Researcher: What surface does this minibinder cover?

Modeller: A largely hydrophobic stretch of helices, strands and loops on a DUF2939 domain-containing protein from Pseudomonadota. Structures and outcomes here all come from computation, with nothing measured in an assay.

Researcher: The target sequence is: MKKRWQIALLALVLFAAGGWVWGSPYYTLWQMKHAAEARDIDALARHIDFPMVRESVKAQLSARTGAEGGGVLGALVRAGIADTVVDAAVSPEGMRFIFAAAPLAETPRPDTIKLKANEMRYRRVAFGRFLLTRKDGAALEFRLHGANWVLTDLRLPPDAFH

The starting binder is: FSPEEAKRLAAEQMAGYSPEEIEESKRLTRTIAEIFVSAFAGDGELSDDQAERVHTNVMAIAELARRARQ

Modelled complex:
């Protein structure tokens, strides 16, 4: 009796944990979308690790200058303006202005019902990592920090800065 | 800060860069902004006016951060 009950409880716990692991990315994305639509940048920012995202973008810019031998992008990185842009744009204040500008662009968002899912594709790549990918190769990477999904990496489109 | 203040701050920040560097900064700003908008706000495209406003404000934030470091 005890043995079968313990096995049943273990199965239930694993089933519930699996359900959370599977569903929690969608819940996080829903929360972030809701926060952005409400212009609640503080709520949105709870799911963003700004230092890690900034580091991710800076590393990509540096790698592209190395691969291309330091053309215009290399000069941009050496001049420090890329770091300046990334530090300012990828910040709570930068997000405030980004989301104040874009949806408020006063367009009756004809594609709002077709929505972010049409522009970004969800892809789980590991237990604690999932991506939103865009058709041009841009991506946002989320990592599981404790019980919460947090945006940690931003991938620029591969053809954007060559 | 006000739109006029943002323009002044942005001009101070941009004074140390060449026109080519400034233009690339506009492209970088727009790319980052459109990625976030695509993910969370619906339409993933900014008009030229919207992108310019974002860039001006981003440069203003950068100037305030530069002043805070001094």
């Amino acid at each position: 009796m005890k043995k079968r009950w313990q096995i049943a409880l273990l199965a239930l716990v694993l089933f519930a944990a699996g359900g959370w692991v599977w569903g929690s990315p969608y819940y996080t994305l829903w929360q972030m979308k809701h926060a952005a639509e409400a212009r609640d940048i503080d709520a949105l920012a709870r799911h963003i690790d700004f230092p890690m995202v900034r580091e991710s973008v800076k590393a990509q810019l540096s790698a592209r200058t190395g691969a291309e031998g330091g053309g215009v992008l290399g000069a941009l990185v050496r001049a420090g303006i890329a770091d300046t842009v990334v530090d300012a744009a990828v910040s709570p204040e930068g997000m405030r202005f980004i989301f104040a500008a874009a949806p408020l662009a006063e367009t009756p968002r004809p594609d709002t019902i077709k929505l972010k899912a049409n522009e970004m594709r969800y892809r789980r790549v590991a237990f604690g990592r999932f991506l939103l990918t865009r058709k041009d190769g841009a991506a946002l990477e989320f990592r599981l920090h404790g019980a919460n999904w947090v945006l940690t990496d931003l991938r620029l489109p591969p053809d954007a800065f060559h | 800060f006000s739109p006029e203040e943002a323009k002044r701050l942005a001009a101070e920040q941009m004074a140390g860069y060449s026109p080519e560097e400034i233009e690339e900064s506009k492209r970088l700003t727009r790319t980052i902004a459109e990625i976030f908008v695509s993910a969370f706000a619906g339409d993933g495209e900014l008009s030229d006016d919207q992108a310019e406003r974002v860039h001006t404000n981003v440069m203003a934030i950068a100037e305030l951060a530069r002043r805070a470091r001094q």

Each trial is compared with the reference, the best design so far. What does the binder mutation I61S do?

Modeller: I61, in helix 3, lies against target A88, E93 and F97. The mutation is predicted to be neutral and is not kept. Serine retains only F97, and some packing elsewhere is lost, so a bulky side chain seems dispensable here.

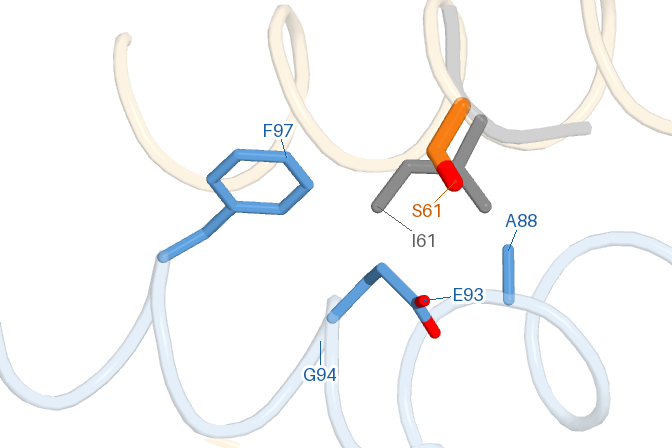
I61S beside target A88, E93 and F97, with the old side chain gray, the new one orange and target residues blue. Throughout, dashed lines are the polar contacts of just the one model drawn; only those that persist from model to model count as bonds in the text.

Researcher: And R53Y, in the same helix?

Modeller: R53 has no consistent contact with the target. The calculation shows no preference, so arginine stays. Tyrosine reaches target F97, but binder M59 leaves target V85, perhaps offsetting the gain.

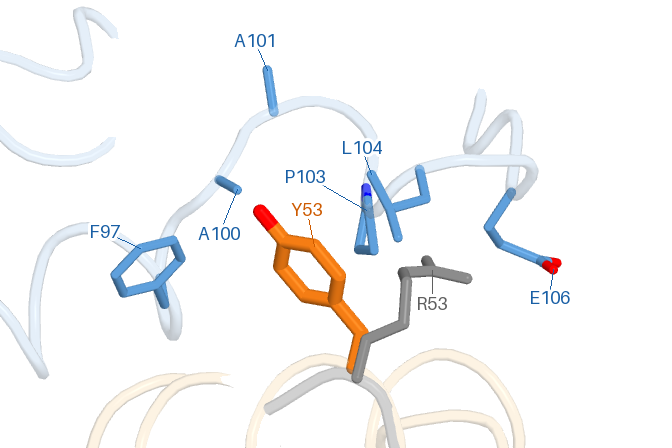
R53Y near target F97, A101 and L104.

Researcher: What about Q50Y?

Modeller: Q50, in helix 3, hydrogen-bonds to the backbone of target A101 and touches A105. The predicted effect is neutral. Tyrosine bonds instead to the target backbone at F97 and I98 and rests against A101 and L104, apparently an even trade.

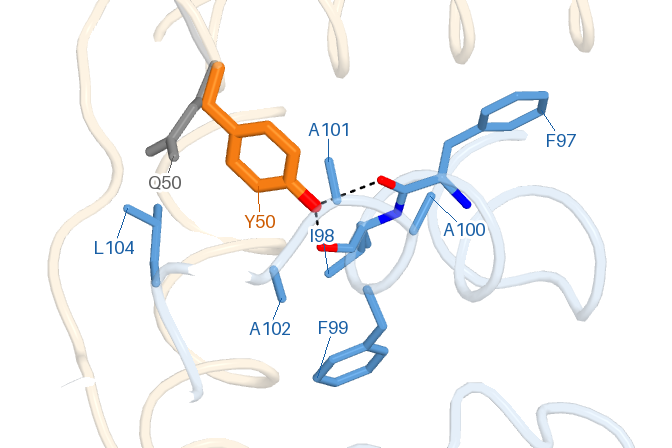
Q50Y with target F97, I98, A101 and L104.

Researcher: How does L28N fare?

Modeller: L28, in helix 2, nestles among target L61, A82, V85 and F161. The mutation is disfavored by the calculation. Asparagine keeps only L61, and its polar amide is probably a poor match for this greasy hollow. The starting design remains the reference.

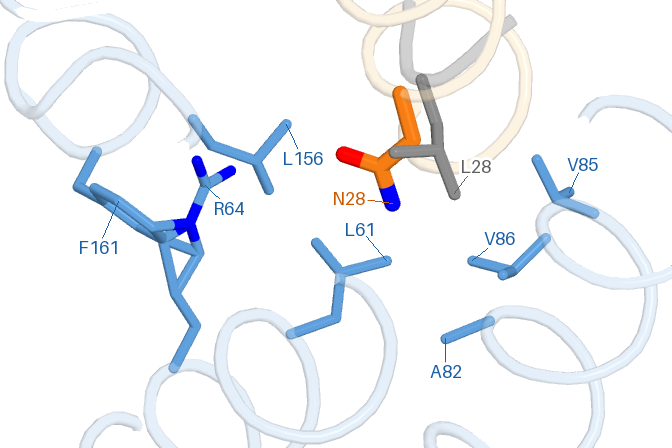
L28N among target L61, A82, V85 and F161.

Researcher: What happens with Y17W?

Modeller: Y17, in the loop before helix 2, leans on target I81. The mutation is predicted to be beneficial and enters the reference. Tryptophan touches the same residue, while binder S25 loses its contact there. The broader ring may cover the isoleucine more fully.

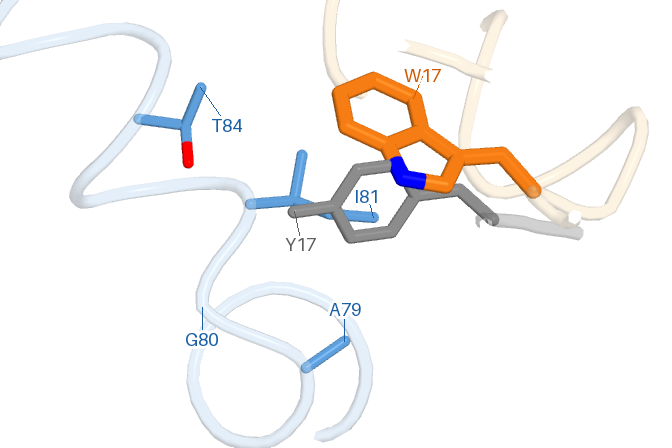
Y17W beside target I81 and T84.

Researcher: And I35M together with A62T?

Modeller: I35, in helix 2, sits on the target's strands at A138, L140 and L154, while A62, in helix 3, grazes target T84 and A88. The calculation strongly disfavors the pair. Methionine gives up target L140 and extends to R155 and L156, and threonine meets target T84. A poorer fit on the strands or crowding near T84 could be responsible.

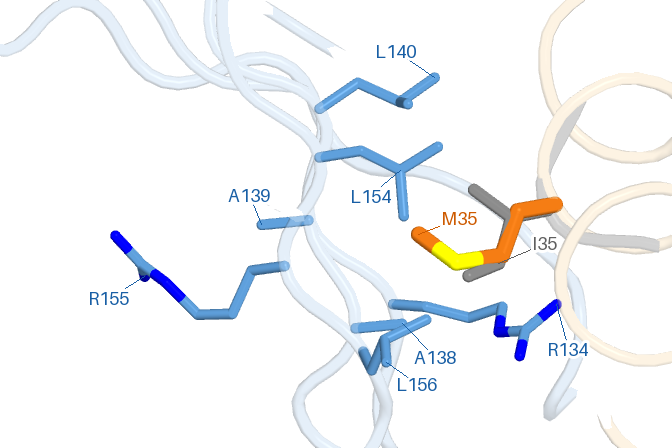
I35M among target A138, L140, L154, R155 and L156.

Researcher: What does M59L do?

Modeller: M59, in helix 3, contacts target V85. The change is computed to be neutral and is left out. Leucine only brushes V85, while binder A41 gains target L104, suggesting that close packing at position 59 is not essential.

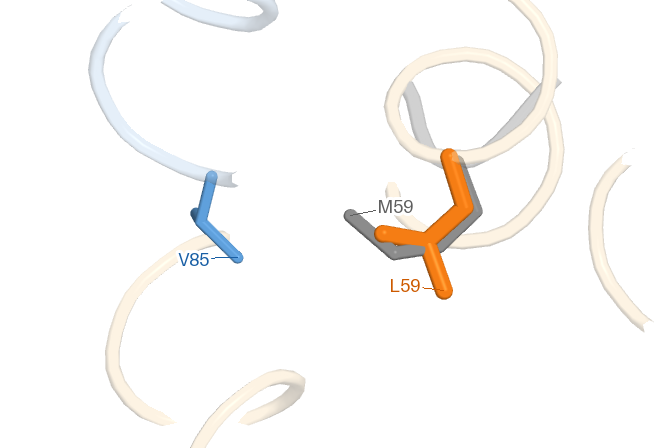
M59L beside target V85.

Researcher: What about W17I?

Modeller: W17 covers target I81 from the loop. The replacement is predicted to be deleterious, so tryptophan stays. Isoleucine still reaches I81, but binder M59 loses target V85. Since tryptophan also outranks tyrosine, a broad nonpolar surface may be what counts here.

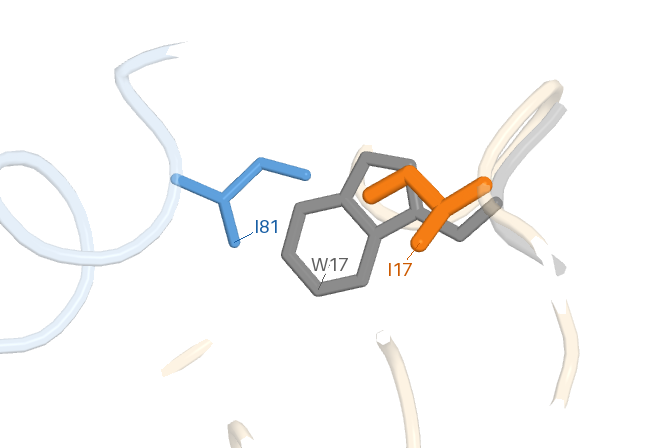
W17I next to target I81.

Researcher: How about E45N with Q50F?

Modeller: In this reference, E45, in the loop after helix 2, hydrogen-bonds to target N118, and Q50 to the backbone of target A101. The pair is predicted to be strongly deleterious. Asparagine finds no stable partner, and phenylalanine lies against target A101 and A102 with no hydrogen bond. Losing either bond, or both, may explain the drop.

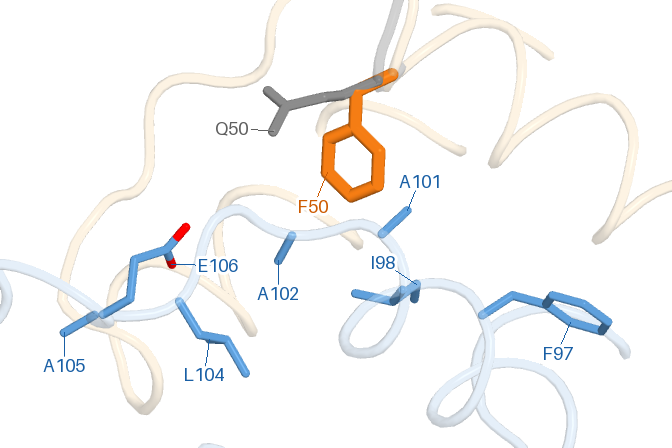
Q50F near target A101 and A102.

Researcher: And F1M with E45K?

Modeller: F1, at the binder's N terminus, touches target F97, and E45 has its bond to target N118. The calculation heavily disfavors this variant. It cannot be placed reliably on the target, so its contacts are unknown. The charge reversal is a plausible cause, since target K33 is nearby.

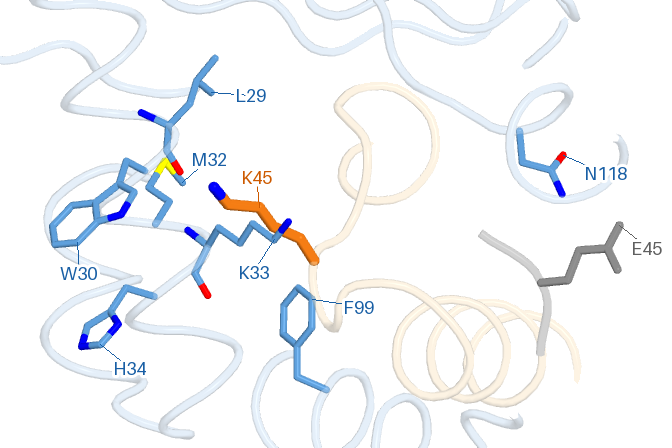
E45K laid onto the earlier design's pose, near target K33 and N118.

Researcher: What about F1M with E21Q?

Modeller: F1 rests on target F97, and E21, in helix 2, on target I81. This pair is favored by the calculation and joins W17 in the reference. Both new residues keep the same partners, so the contacts do not explain the gain. Removing a charge beside I81 may help, though neither mutation is isolated. The result also casts suspicion on E45K in the previous trial.

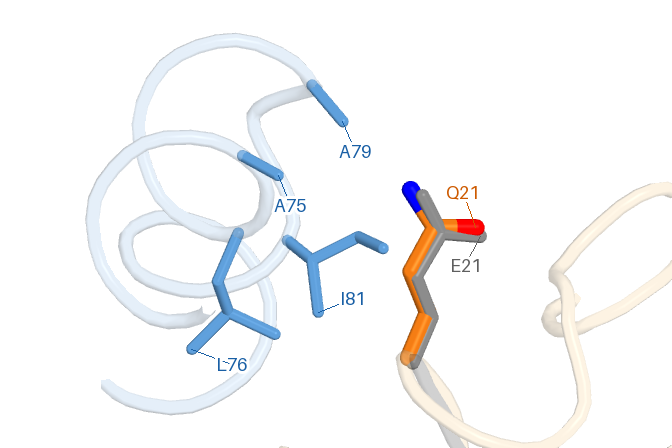
E21Q with target A75, L76, A79 and I81.

Researcher: What comes of T29W and F40Y together?

Modeller: Both are in helix 2, where T29 skims target V85 and F40 fits among target M32, F99, L140 and F142. The predicted effect is severely deleterious, and no dependable binding arrangement emerges. Tryptophan may be too large, or the tyrosine hydroxyl may be unwelcome in a nonpolar pocket.

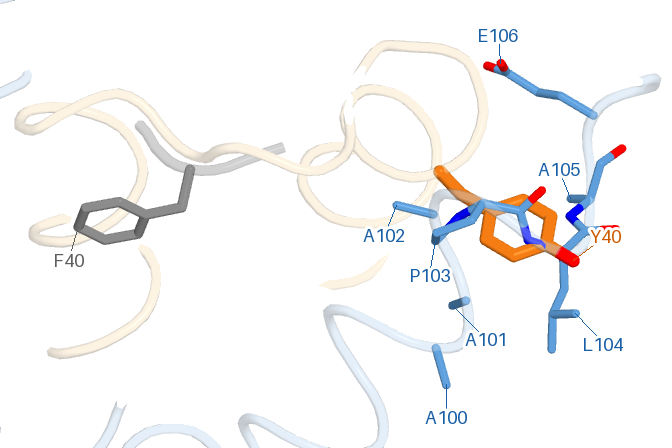
F40Y superimposed on the earlier design's pose, with target A100 through E106.

Researcher: What does R53Y do in the current reference?

Modeller: R53 still lacks a regular target partner. The prediction is again neutral. Tyrosine now touches target F97, A101 and L104, which shows that added contact need not improve a design.

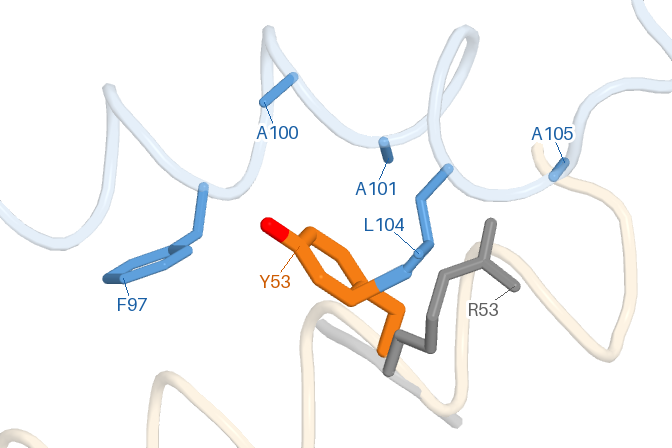
R53Y beside target F97, A101 and L104.

Researcher: And W17Y with I22R?

Modeller: W17 lies on target I81, while I22, in helix 2, makes no lasting target contact. The calculation rates the pair about level with the reference, which stands. Tyrosine keeps I81, and arginine finds no partner. Tryptophan's earlier advantage may be offset by R22 or matter less alongside M1 and Q21; the contacts do not settle it.

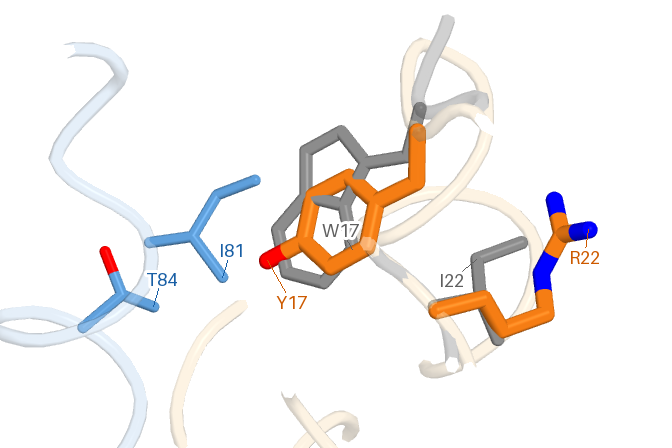
W17Y and I22R with target I81 and T84.

Researcher: How does T31V fare?

Modeller: T31, in helix 2, meets target P157 and F161. The mutation is predicted to be neutral. Valine keeps P157 and exchanges F161 for A160, as contacts shift earlier in the binder's helix. The side chains are similar in shape, so the hydroxyl seems unimportant.

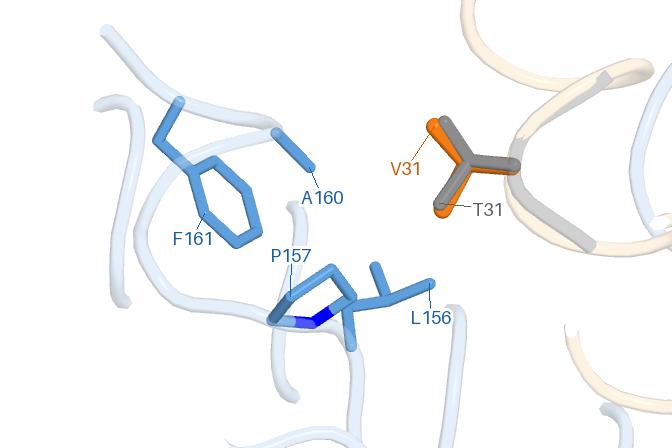
T31V near target P157, A160 and F161.

Researcher: What about Q21Y?

Modeller: Q21 touches target I81. The calculation neither favors nor disfavors the change. Tyrosine adds target A75 and L76, while binder Q13 loses target T84. With tyrosine and glutamine comparable, being uncharged may matter more here than size.

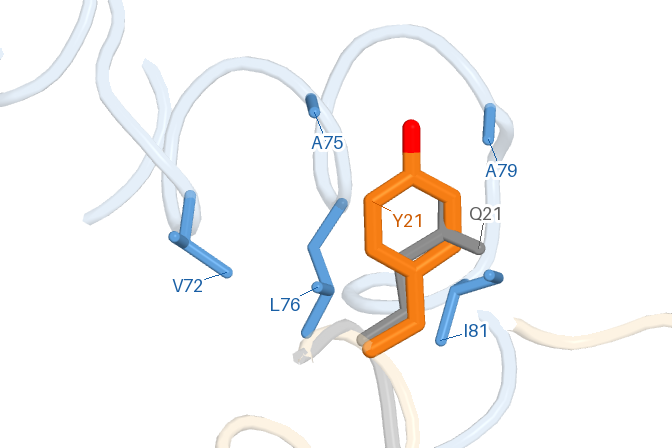
Q21Y beside target A75, L76 and I81.

Researcher: And Q50L?

Modeller: Q50 sits against target A101 and bonds to its backbone. The computed effect is neutral, and glutamine stays. Leucine keeps the contact without the hydrogen bond, so that bond looks dispensable. The drop with E45N and Q50F therefore more likely reflects the loss of E45 or something particular to phenylalanine.

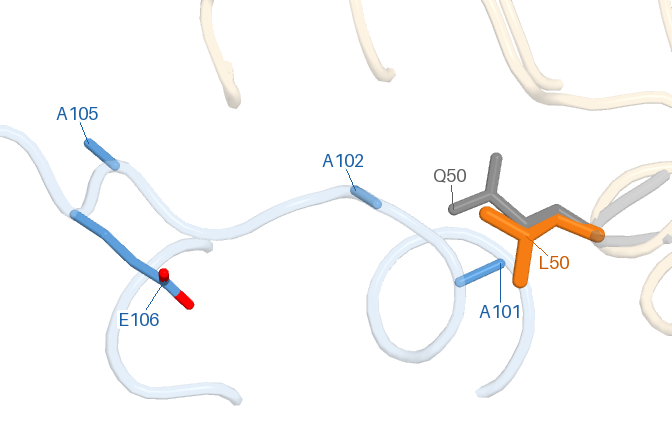
Q50L near target A101, A102 and A105.

Researcher: What happens with F36L and V37L?

Modeller: In helix 2, F36 contacts target M95, F99, L151 and L154, and V37 contacts target A102. The pair is predicted to be neutral and is not adopted. L36 loses target L151, while L37 adds target I98 and F99, so one side chain's growth may compensate for its neighbor's shrinkage.

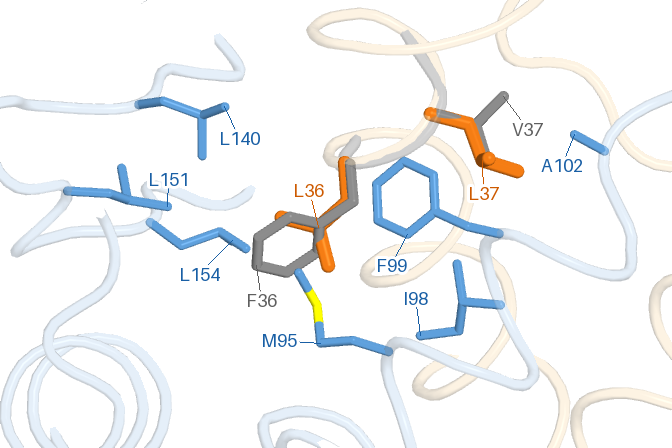
F36L and V37L among target M95, I98, F99, A102, L151 and L154.

Researcher: And I35D with M59F?

Modeller: I35 rests on target A138, L140 and L154, and M59 on target V85. The calculation strongly disfavors the pair and yields no trustworthy placement. Burying a carboxylate against nonpolar strands is the likeliest cause, although the bulk of phenylalanine could contribute.

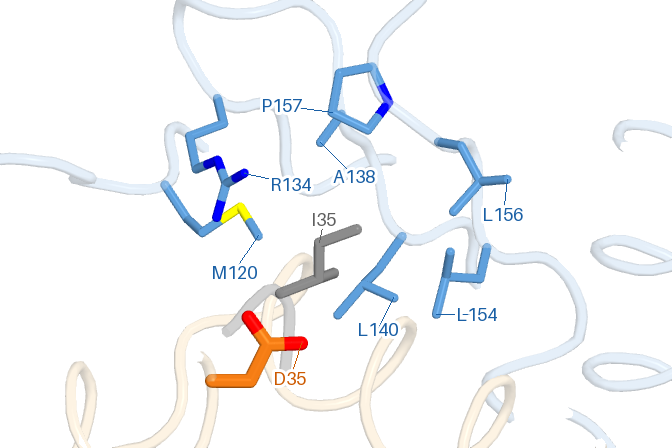
I35D laid onto the earlier design's pose, near target A138, L140 and L154.

Researcher: Which design is best overall?

Modeller: The one carrying F1M, Y17W and E21Q, which the calculation favors over the start by a wide margin. Its sequence is: MSPEEAKRLAAEQMAGWSPEQIEESKRLTRTIAEIFVSAFAGDGELSDDQAERVHTNVMAIAELARRARQ

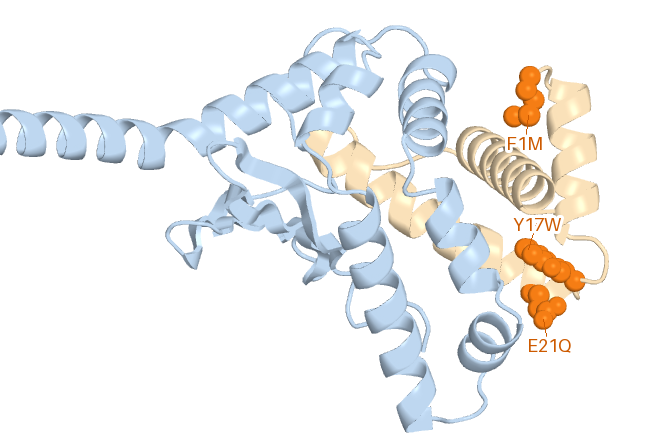
The final complex, with the target pale blue, the binder pale orange and the side chains changed by F1M, Y17W and E21Q as orange spheres.

Researcher: So what does this target want from a binder?

Modeller: The predictions favor a hydrophobic face on helix 2. Binder L28 fills the hollow around target L61 and V85, I35 lies on the strands at target L140 and L154, and F36 and F40 flank target F99, with S38 hydrogen-bonding to target R134. Leucines at binder positions 36 and 37 are tolerated together. Around target I81, the favored design has a broad ring at 17 and an uncharged residue at 21, the latter gained jointly with methionine at 1. Helix 3 is more permissive, accepting single mutations at 50, 53, 59 and 61 without predicted benefit.

The predictions argue against a small polar residue at binder position 28 and isoleucine at 17. Less certainly, because the evidence comes from paired mutations, they also discourage replacing I35 or E45, especially with aspartate and lysine respectively, and combining extra bulk at 29 with a hydroxyl at 40.